# Designing an antibody Fv against an ArsR-type helix-turn-helix protein

A tryptophan sits on a short strand of this target, just past a glycine-lysine turn, offering a broad aromatic face to a binder. The target is a bacterial HTH arsR-type domain-containing protein, and the binder is an antibody Fv. All structures and effects described here come from computational prediction, not measurement.

Target: MIHKALSNKTRSDIMTWLKHPEDHFDEKPYLDQGLSFRTGICVGDIQAKSGLAQSVISSYLLTMQKAGLLESERIGKWTYYRRNEKQIKAFADYVQHQL

Starting design: VH: QVQLQESGAELVRPGASVKLSCKASGYSSDDLTINWVKQRPGQGLEWIGNISTYYGEINYNQKFKDKATLTVDKSSNTAYIQLSSPTSEDSAVYYCTRIHKMRFYWGQGTTLTVSA VL: DIQLTQSPALMSASPGEKVTMTCSASSSVQYLYWYQQKPRSSPKPWIYLADELASGVPARFSGSGSGTSYSLTISSMEAEDAATYYCQQYDGGLMTFGGGTKLELK

This is the structural model for those sequences.
Amino acid sequence: MIHKALSNKTRSDIMTWLKHPEDHFDEKPYLDQGLSFRTGICVGDIQAKSGLAQSVISSYLLTMQKAGLLESERIGKWTYYRRNEKQIKAFADYVQHQL
Amino acid sequence: QVQLQESGAELVRPGASVKLSCKASGYSSDDLTINWVKQRPGQGLEWIGNISTYYGEINYNQKFKDKATLTVDKSSNTAYIQLSSPTSEDSAVYYCTRIHKMRFYWGQGTTLTVSA
Amino acid sequence: DIQLTQSPALMSASPGEKVTMTCSASSSVQYLYWYQQKPRSSPKPWIYLADELASGVPARFSGSGSGTSYSLTISSMEAEDAATYYCQQYDGGLMTFGGGTKLELK
């Protein structure tokens, strides 16, 4: 459920951070690994920015992914999250045209 | 798939400058970081340095700082290594390699022979 | 700068033998890679990120380790495994290779 996924201040902040990651994170370490912000932001960087425990952040990211707001990709031993722009657009279009 | 195509084998006189190329193709990321690696006959692998298009950053192994010059042409996705004042010690296979999603992809190698 | 020391420099194994070679780092590394190289060929990616087999690598190969100590193991030597194996680190955009372990068929 999208409304449940966004009812928490931190989960809403995560969506904001991932919309413009260049304003919130350093891309150089990603580029050094053959990644980019297009790949997504790793769980560790999201946790560090949130200041919350890893288990809390992992639960929030899973909830947001199950709601269709995020996509994830595992590369090596790390998981990267990015906005599911297709689903977010579909929801925005639904609201605009159906409600 | 990421693919790296290196220039063909070279035979040069001592002191004649030489420039080798490495063209990246396939589905590309927004950035190109190319590492150059030297291997003399019967010897191990030596990292020469790398060049990144995003930062314009160049890192050299200190051993090669006065020997190698790395450049890149973004429009053709081609990286270059130029070797100054080649000697017989520069005779080797030169590889380029690129990291993508934490995995390295290698060119086929360019054999450079510096004639005596 | 991080130095990688491979041991042994040269080893032999009979078919069916278990083979283990090591790569020791002068300081902790996070991203360790292994390559196989045969004469007149480019190095081939063999193991990514310490323990992730590259595509087409036989299941008899495994990698392990963390921090400063890493190993490559062949559970049962085969003739085609005779090659030189290199470890490589890539941390902070800087690359280092080990000196190699030459594995010969006995």
């Amino acid at each position: 459920m999208i409304h449940k996924a966004l009812s928490n201040k931190t989960r809403s902040d995560i969506m904001t951070w991932l919309k413009h990651p260049e304003d919130h994170f350093d891309e150089k370490p990603y580029l050094d690994q053959g990644l980019s912000f297009r790949t997504g932001i790793c769980v560790g960087d999201i946790q560090a920015k949130s200041g919350l425990a890893q288990s809390v952040i992992s639960s929030y990211l899973l909830t947001m992914q199950k709601a269709g707001l995020l996509e994830s990709e595992r590369i090596g031993k790390w998981t990267y999250y990015r906005r599911n722009e297709k689903q977010i657009k579909a929801f925005a279009d639904y609201v605009q045209h159906q409600l | 798939q990421v693919q790296l195509q290196e220039s063909g084998a070279e035979l040069v006189r001592p002191g004649a400058s030489v420039k080798l190329s490495c063209k990246a193709s396939g589905y590309s990321s927004d950035d190109l970081t190319i590492n150059w690696v030297k291997q003399r006959p019967g010897q191990g692998l030596e990292w020469i340095g790398n060049i990144s298009t995003y930062y314009g950053e160049i890192n050299y192994n200190q051993k090669f700082k006065d020997k190698a010059t790395l450049t890149v042409d973004k429009s053709s996705n081609t990286a270059y290594i130029q070797l100054s004042s080649p000697t017989s010690e520069d005779s080797a296979v030169y590889y380029c390699t690129r990291i993508h999603k934490m995995r390295f992809y290698w060119g086929q190698g360019t054999t450079l022979t510096v004639s005596a | 700068d991080i130095q990688l020391t491979q041991s042994p420099a040269l080893m032999s194994a009979s078919p069916g033998e278990k083979v283990t070679m090591t790569c020791s780092a002068s300081s902790s590394v996070q991203y360790l890679y292994w390559y196989q190289q045969k004469p007149r060929s480019s190095p081939k990616p063999w193991i990514y990120l310490a323990d992730e087999l590259a595509s087409g690598v036989p299941a008899r190969f495994s990698g392990s380790g963390s921090g400063t100590s890493y190993s490559l193991t062949i559970s049962s030597m085969e003739a085609e495994d005779a090659a030189t194996y290199y470890c490589q680190q890539y941390d902070g955009g800087l690359m280092t290779f080990g000196g190699g372990t030459k594995l010969e068929l006995k």

Numbering runs sequentially along each chain and follows no antibody convention.

The starting design, our first lead, spans two target regions. On a largely helical stretch, heavy Asp31, Tyr54 and Tyr55 gather around target Leu31, while heavy Asp30 pairs with target Arg38. On the strands and turn, heavy Lys101 pairs with target Glu73 and light Asp51 with target Lys77. Heavy Met102 and light Tyr31 bridge the regions, each touching target Gln33 and Trp78.

## Trial 1: Heavy K101Y, light L49A

Heavy K101Y (CDR-H3) with light L49A (CDR-L2) gives a poorer predicted binder. The lysine forms a salt bridge with target Glu73 and a backbone hydrogen bond with Gly34. Tyrosine keeps neither, settling near target Pro29, Tyr30 and Cys42 in a shifted pose. Light Ala49 touches target Lys77 and Trp78, but the lost charge pair may matter more.

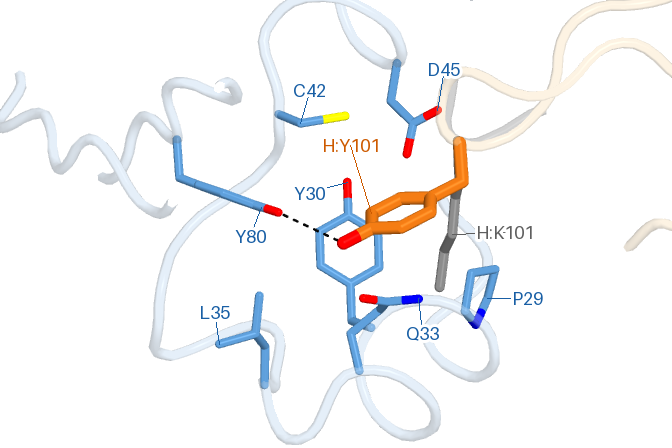
Heavy K101Y near target Pro29, Tyr30, Gln33 and Tyr80, with the old binder laid onto the new pose (old side chain gray, new orange, target blue). In every panel, a dashed line is a polar contact in that particular model; the text goes by what most predictions agree on, which may be fewer bonds.

## Trial 2: Heavy Y54H, light Y31K

Together, heavy Y54H (CDR-H2) and light Y31K (CDR-L1) are predicted to be neutral. Histidine still lies against target Leu31, and lysine, probably using its hydrocarbon stem, takes over the packing on target Gln33 and Trp78. The current lead stays.

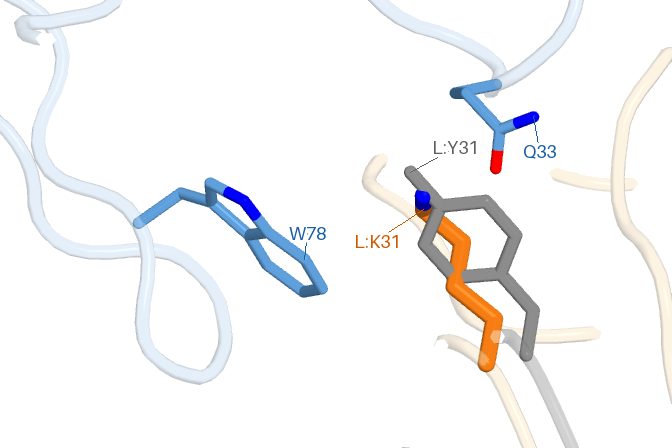
Light Y31K beside target Gln33 and Trp78.

## Trial 3: Heavy T33D, light L32F

With heavy T33D (CDR-H1) and light L32F (CDR-L1), predicted affinity falls. Neither position touches the target consistently, before or after, so the contacts do not explain the loss.

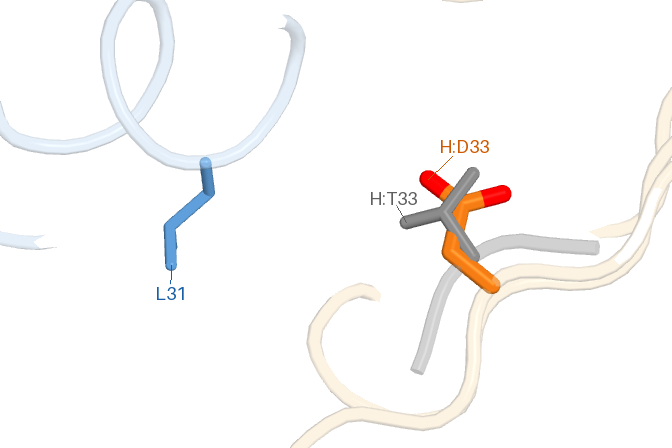
Heavy T33D, shown with target Leu31.

## Trial 4: Heavy H100T, light D51Q

Combining heavy H100T (CDR-H3) and light D51Q (CDR-L2) is predicted to be severely deleterious. No reliable pose emerges, so new contacts cannot be read. In the current lead, the histidine only grazes target Gln33 and Gly34, while the aspartate forms a salt bridge with target Lys77 that neutral glutamine cannot reproduce. Either substitution could be responsible.

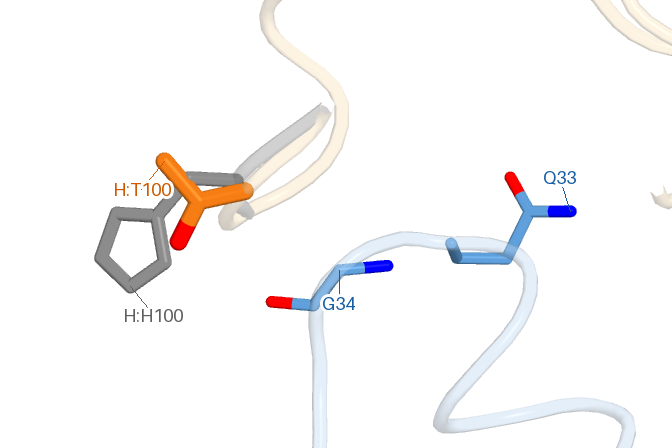
Heavy H100T with target Gln33 and Gly34, the variant laid onto the earlier design's pose.

## Trial 5: Heavy G56D, light Y31F

Heavy G56D (CDR-H2) and light Y31F leave predicted affinity about level. Heavy position 56 stays clear of the target. Phenylalanine meets target Gln33 and Trp78 as tyrosine does, suggesting that the hydroxyl is dispensable. Neither substitution is adopted here.

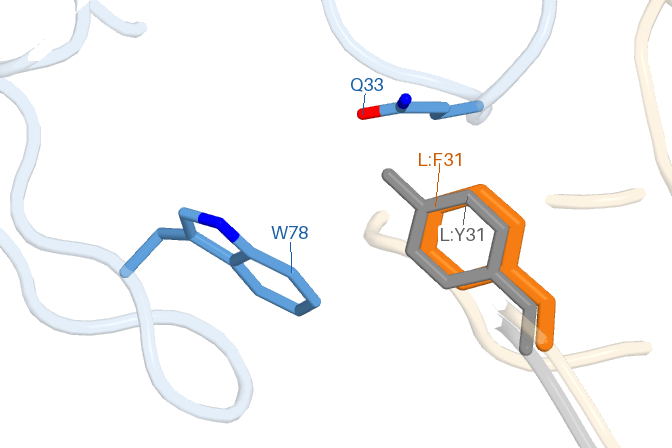
Light Y31F beside target Gln33 and Trp78.

## Trial 6: Heavy Y55L, heavy I99L

The pair heavy Y55L (CDR-H2) and heavy I99L (CDR-H3) is predicted to be harmless. Leu55 gives up the tyrosine's packing and backbone hydrogen bond at target Lys28 but retains target Leu31. Heavy Leu99 keeps target Gln33 and adds Gly34. With no net gain, the current lead stands.

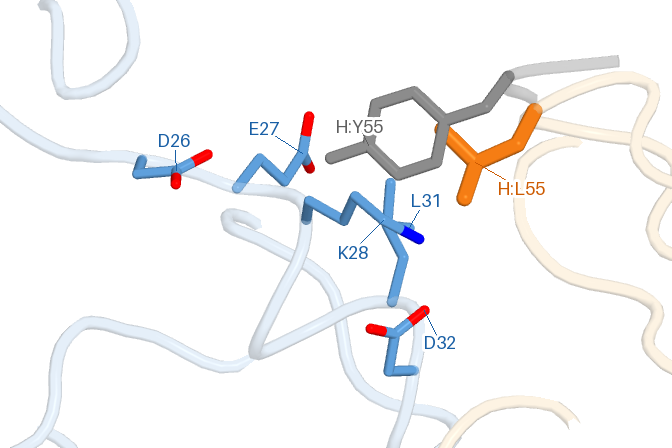
Heavy Y55L near target Glu27, Lys28, Leu31 and Asp32.

## Trial 7: Heavy M102L, light Y31F

When heavy M102L (CDR-H3) accompanies light Y31F, the modelled interaction gets stronger, and both enter the current lead. Leucine preserves methionine's backbone hydrogen bond to target Gln33 and its packing on Gln33, Ile75 and Trp78. Light Phe31 also keeps its partners, and light Tyr90 gains a hydrogen bond to the target Asp32 backbone.

Since Y31F was part of a neutral pair in trial 5, leucine is the likelier contributor, though it is never tested alone. Its less flexible, branched side chain may fit this hydrophobic patch better.

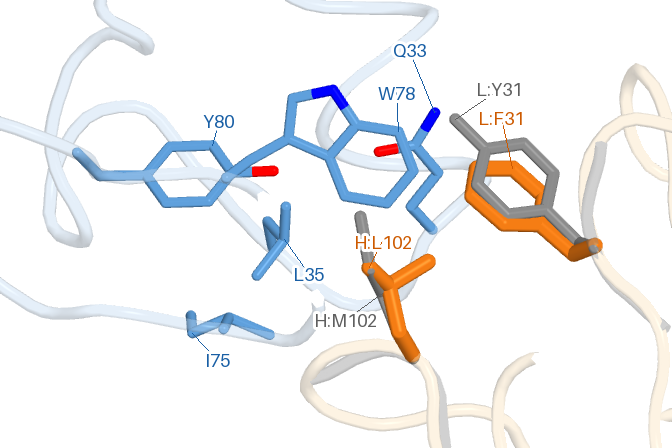
Heavy M102L and light Y31F with target Gln33, Leu35, Ile75, Trp78 and Tyr80.

## Trial 8: Heavy D31N, light E52L

Heavy D31N (CDR-H1) plus light E52L (CDR-L2) is predicted to be beneficial, and both are carried forward. Asparagine keeps the packing on target Leu31 and adds a hydrogen bond to its backbone, which an amide can donate and a carboxylate cannot. Where glutamate only brushes target Gly76, leucine rests on Gly76 and Lys77. Either change could account for the gain.

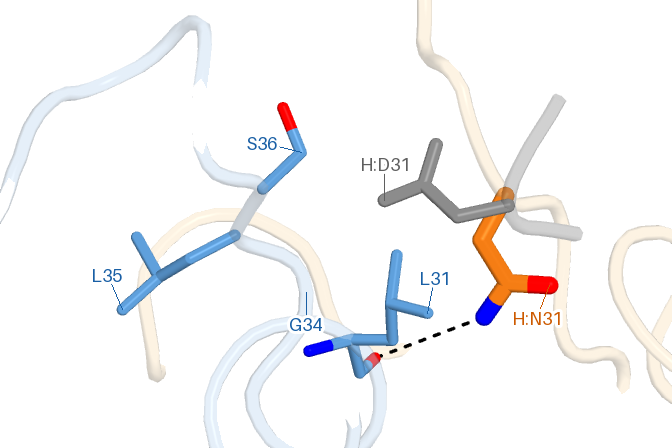
Heavy D31N near target Leu31, Gly34, Leu35 and Ser36.

## Trial 9: Heavy I99T, light D51S

Predicted affinity falls with heavy I99T and light D51S. Threonine still touches target Gln33 and adds hydrogen bonds to the backbone of Asp32 and Gly34. Serine, however, reduces the salt bridge with target Lys77 to a hydrogen bond. The new polar contacts may not repay the loss of charge and hydrophobic bulk.

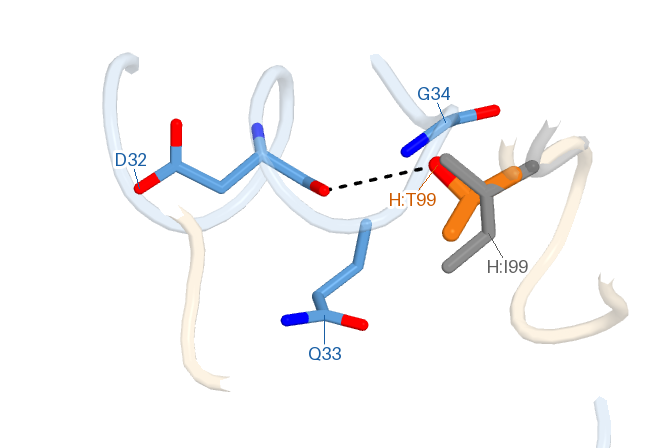
Heavy I99T beside target Asp32, Gln33 and Gly34.

## Trial 10: Heavy I99L, light L49D

Pairing heavy I99L with light L49D makes the modelled interaction weaker. Heavy Leu99 touches target Gln33 and Gly34, as in the neutral trial 6, so suspicion falls on the aspartate. It keeps the backbone hydrogen bond and packing at target Lys77 but loses leucine's contact with Gly76 and Trp78. A carboxylate probably suits that nonpolar surface poorly.

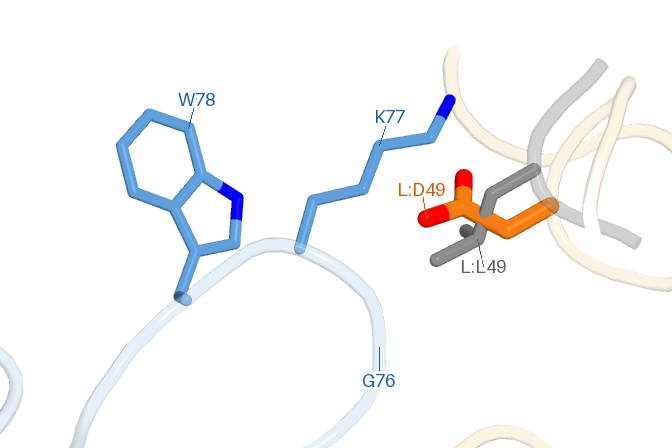
Light L49D beside target Gly76, Lys77 and Trp78.

## Trial 11: Heavy Y55R, light L49I

Heavy Y55R with light L49I is predicted to be harmful. Arginine lets go of target Lys28 and Leu31, perhaps repelled by the lysine. Isoleucine trades target Gly76 and Lys77 for Ile75 while keeping Trp78, and light Asp51 loses its salt bridge. Branching nearer the backbone may change how the loop sits, so hydrophobicity alone may not suffice.

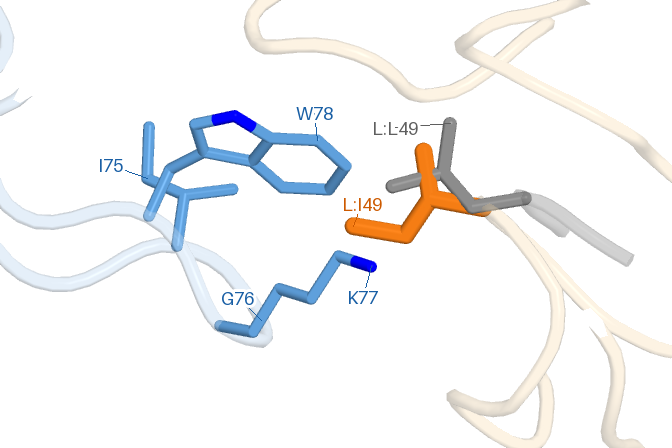
Light L49I near target Ile75, Gly76, Lys77 and Trp78.

## Trial 12: Heavy D30Y, light G93P

With heavy D30Y (CDR-H1) and light G93P (CDR-L3), predicted affinity rises, and this variant becomes the current lead. The aspartate pairs with target Arg38 and hydrogen-bonds to Ser36, but lies close to the like-charged Glu27. Tyrosine gives up the salt bridge, hydrogen-bonds to Glu27 and spreads across Glu27, Leu31, Ser36 and Arg38.

Proline reaches target Asp32, where glycine has no lasting contact, and may stiffen its loop. Both changes are plausible contributors, and the gain comes despite heavy Asn31 losing its hydrogen bond.

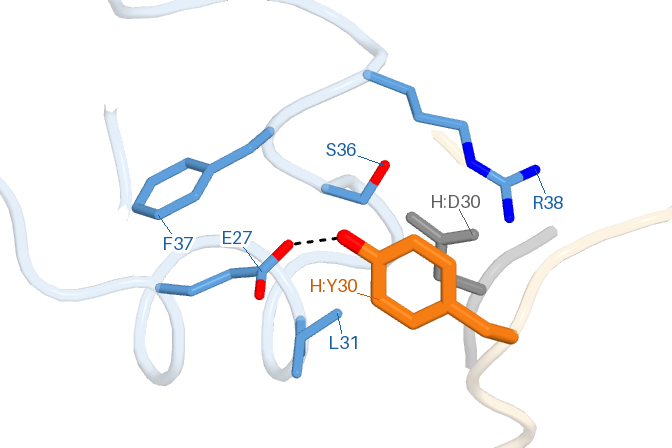
Heavy D30Y among target Glu27, Leu31, Ser36, Phe37 and Arg38.

## Trial 13: Heavy K101R, light Y90F

Heavy K101R and light Y90F (CDR-L3) are predicted to be neutral as a pair and are not retained. Arginine reproduces lysine's contacts, including the salt bridge to target Glu73, so either long cation seems to serve. Phenylalanine loses the hydrogen bond to the target Asp32 backbone but packs against Asp32 and Gln33.

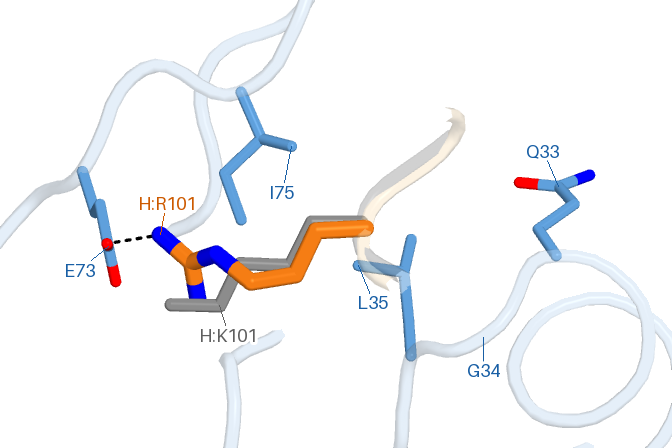
Heavy K101R with target Gln33, Gly34, Leu35, Glu73 and Ile75.

## Trial 14: Heavy N31H, heavy Y55L

The modelled interaction is little changed by heavy N31H and heavy Y55L, so the current lead stays. Histidine maintains the contact with target Leu31, and leucine covers target Lys28 and Leu31 as tyrosine does. Packing seems to matter more here than the exact side chain.

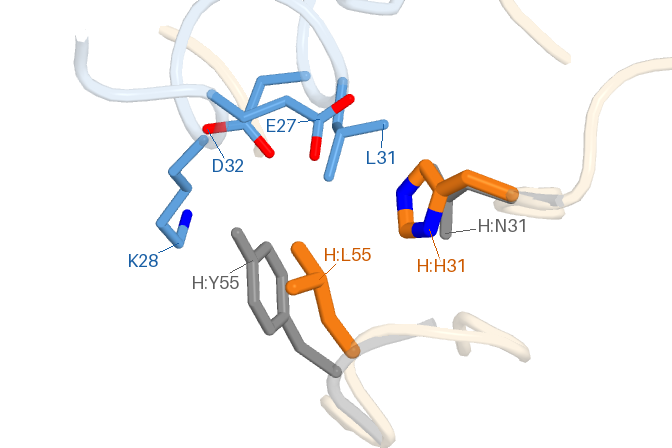
Heavy Y55L and N31H near target Glu27, Lys28, Leu31 and Asp32.

## Trial 15: Light Q30L, light D51F

Light Q30L (CDR-L1) with light D51F yields a far poorer predicted binder. Position 30 merely skims the target with either side chain. Phenylalanine forfeits the salt bridge to target Lys77 and finds no replacement, while light Leu49 and Leu52 slip off target Gly76. The aspartate appears to anchor CDR-L2 on the turn, consistent with trials 4 and 9.

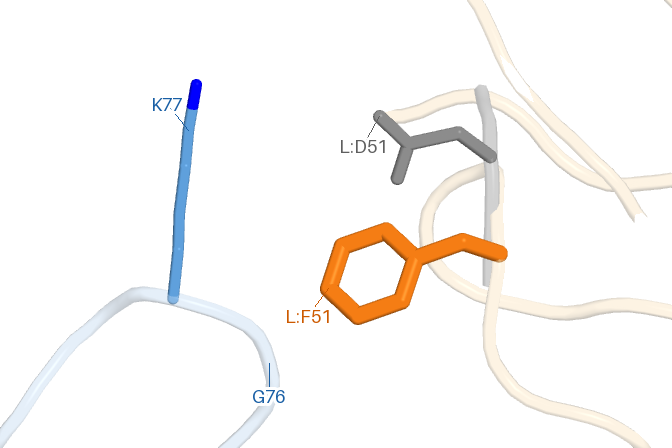
Light D51F, shown with target Gly76 and Lys77.

## Trial 16: Heavy Y55T, light G92N

Heavy Y55T alongside light G92N (CDR-L3) is predicted to be deleterious. Asparagine turns a glancing contact with target Asp32 into packing and a hydrogen bond. Threonine, probably too short, leaves target Lys28 and Leu31, and heavy Tyr30 loses target Glu27 and Ser36. As in trial 11, the decline coincides with heavy position 55 leaving target Leu31.

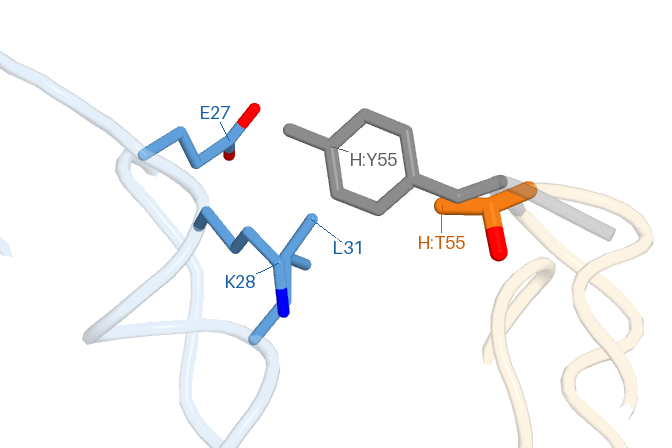
Heavy Y55T, shown with target Glu27, Lys28 and Leu31.

## Trial 17: Heavy H100S, light L49G

With heavy H100S and light L49G, predicted affinity falls sharply. Glycine keeps the backbone hydrogen bond to target Lys77 but has no side chain to cover Gly76 and Trp78. Light Tyr90 and Pro93 also lose their packing on target Asp32. Serine, like histidine, hardly meets the target, yet both trials replacing heavy His100 fare very poorly, so it may support the loop's shape.

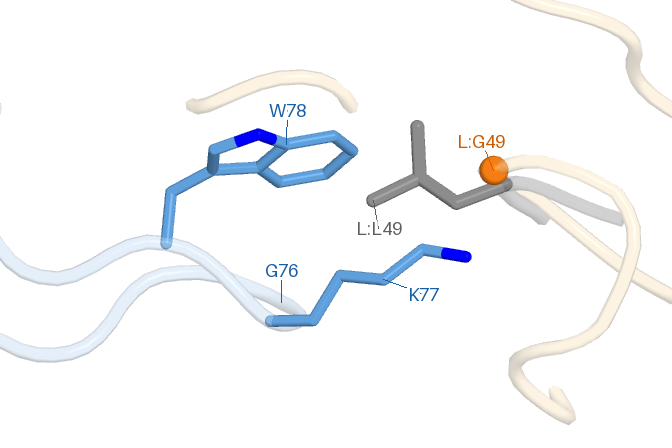
Light L49G beside target Gly76, Lys77 and Trp78.

## The final design

The best design comes from trial 12 and carries heavy D30Y, D31N and M102L with light Y31F, E52L and G93P. It is a far better predicted binder than the start, with a confidently modelled interface.

Final design: VH: QVQLQESGAELVRPGASVKLSCKASGYSSYNLTINWVKQRPGQGLEWIGNISTYYGEINYNQKFKDKATLTVDKSSNTAYIQLSSPTSEDSAVYYCTRIHKLRFYWGQGTTLTVSA VL: DIQLTQSPALMSASPGEKVTMTCSASSSVQFLYWYQQKPRSSPKPWIYLADLLASGVPARFSGSGSGTSYSLTISSMEAEDAATYYCQQYDGPLMTFGGGTKLELK

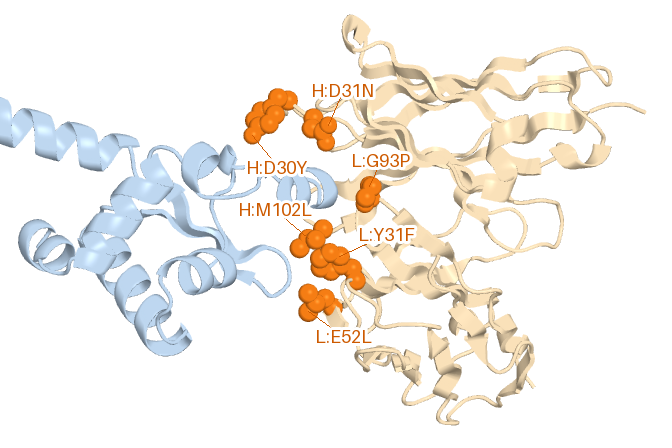
The final complex, with the target pale blue, the binder pale orange and side chains that differ from the start as orange spheres.

## What this target wants from a binder

Because substitutions come in pairs, preferences at single positions are inferences. The predictions favor a nonpolar center flanked by complementary charges. Heavy Leu102 and light Phe31 cover target Gln33 and Trp78, while the CDR-H3 backbone hydrogen-bonds to target Gln33 and Gly34. Target Glu73 calls for lysine or arginine at heavy 101, and target Lys77 for aspartate at light 51, with leucines at light 49 and 52 lining the turn.

Around target Leu31, the predictions favor tyrosine at heavy 30, an uncharged residue at heavy 31, a ring at heavy 54, and tyrosine or leucine at heavy 55. Beside target Gln33 and Asp32, they favor isoleucine or leucine at heavy 99, an aromatic at light 90 and proline at light 93.

They disfavor removing the charge at heavy 101 or light 51, replacing light Leu49, shrinking heavy His100, or placing arginine or threonine at heavy 55. An added hydrogen bond is no guarantee of higher predicted affinity when packing or a central salt bridge is lost alongside it.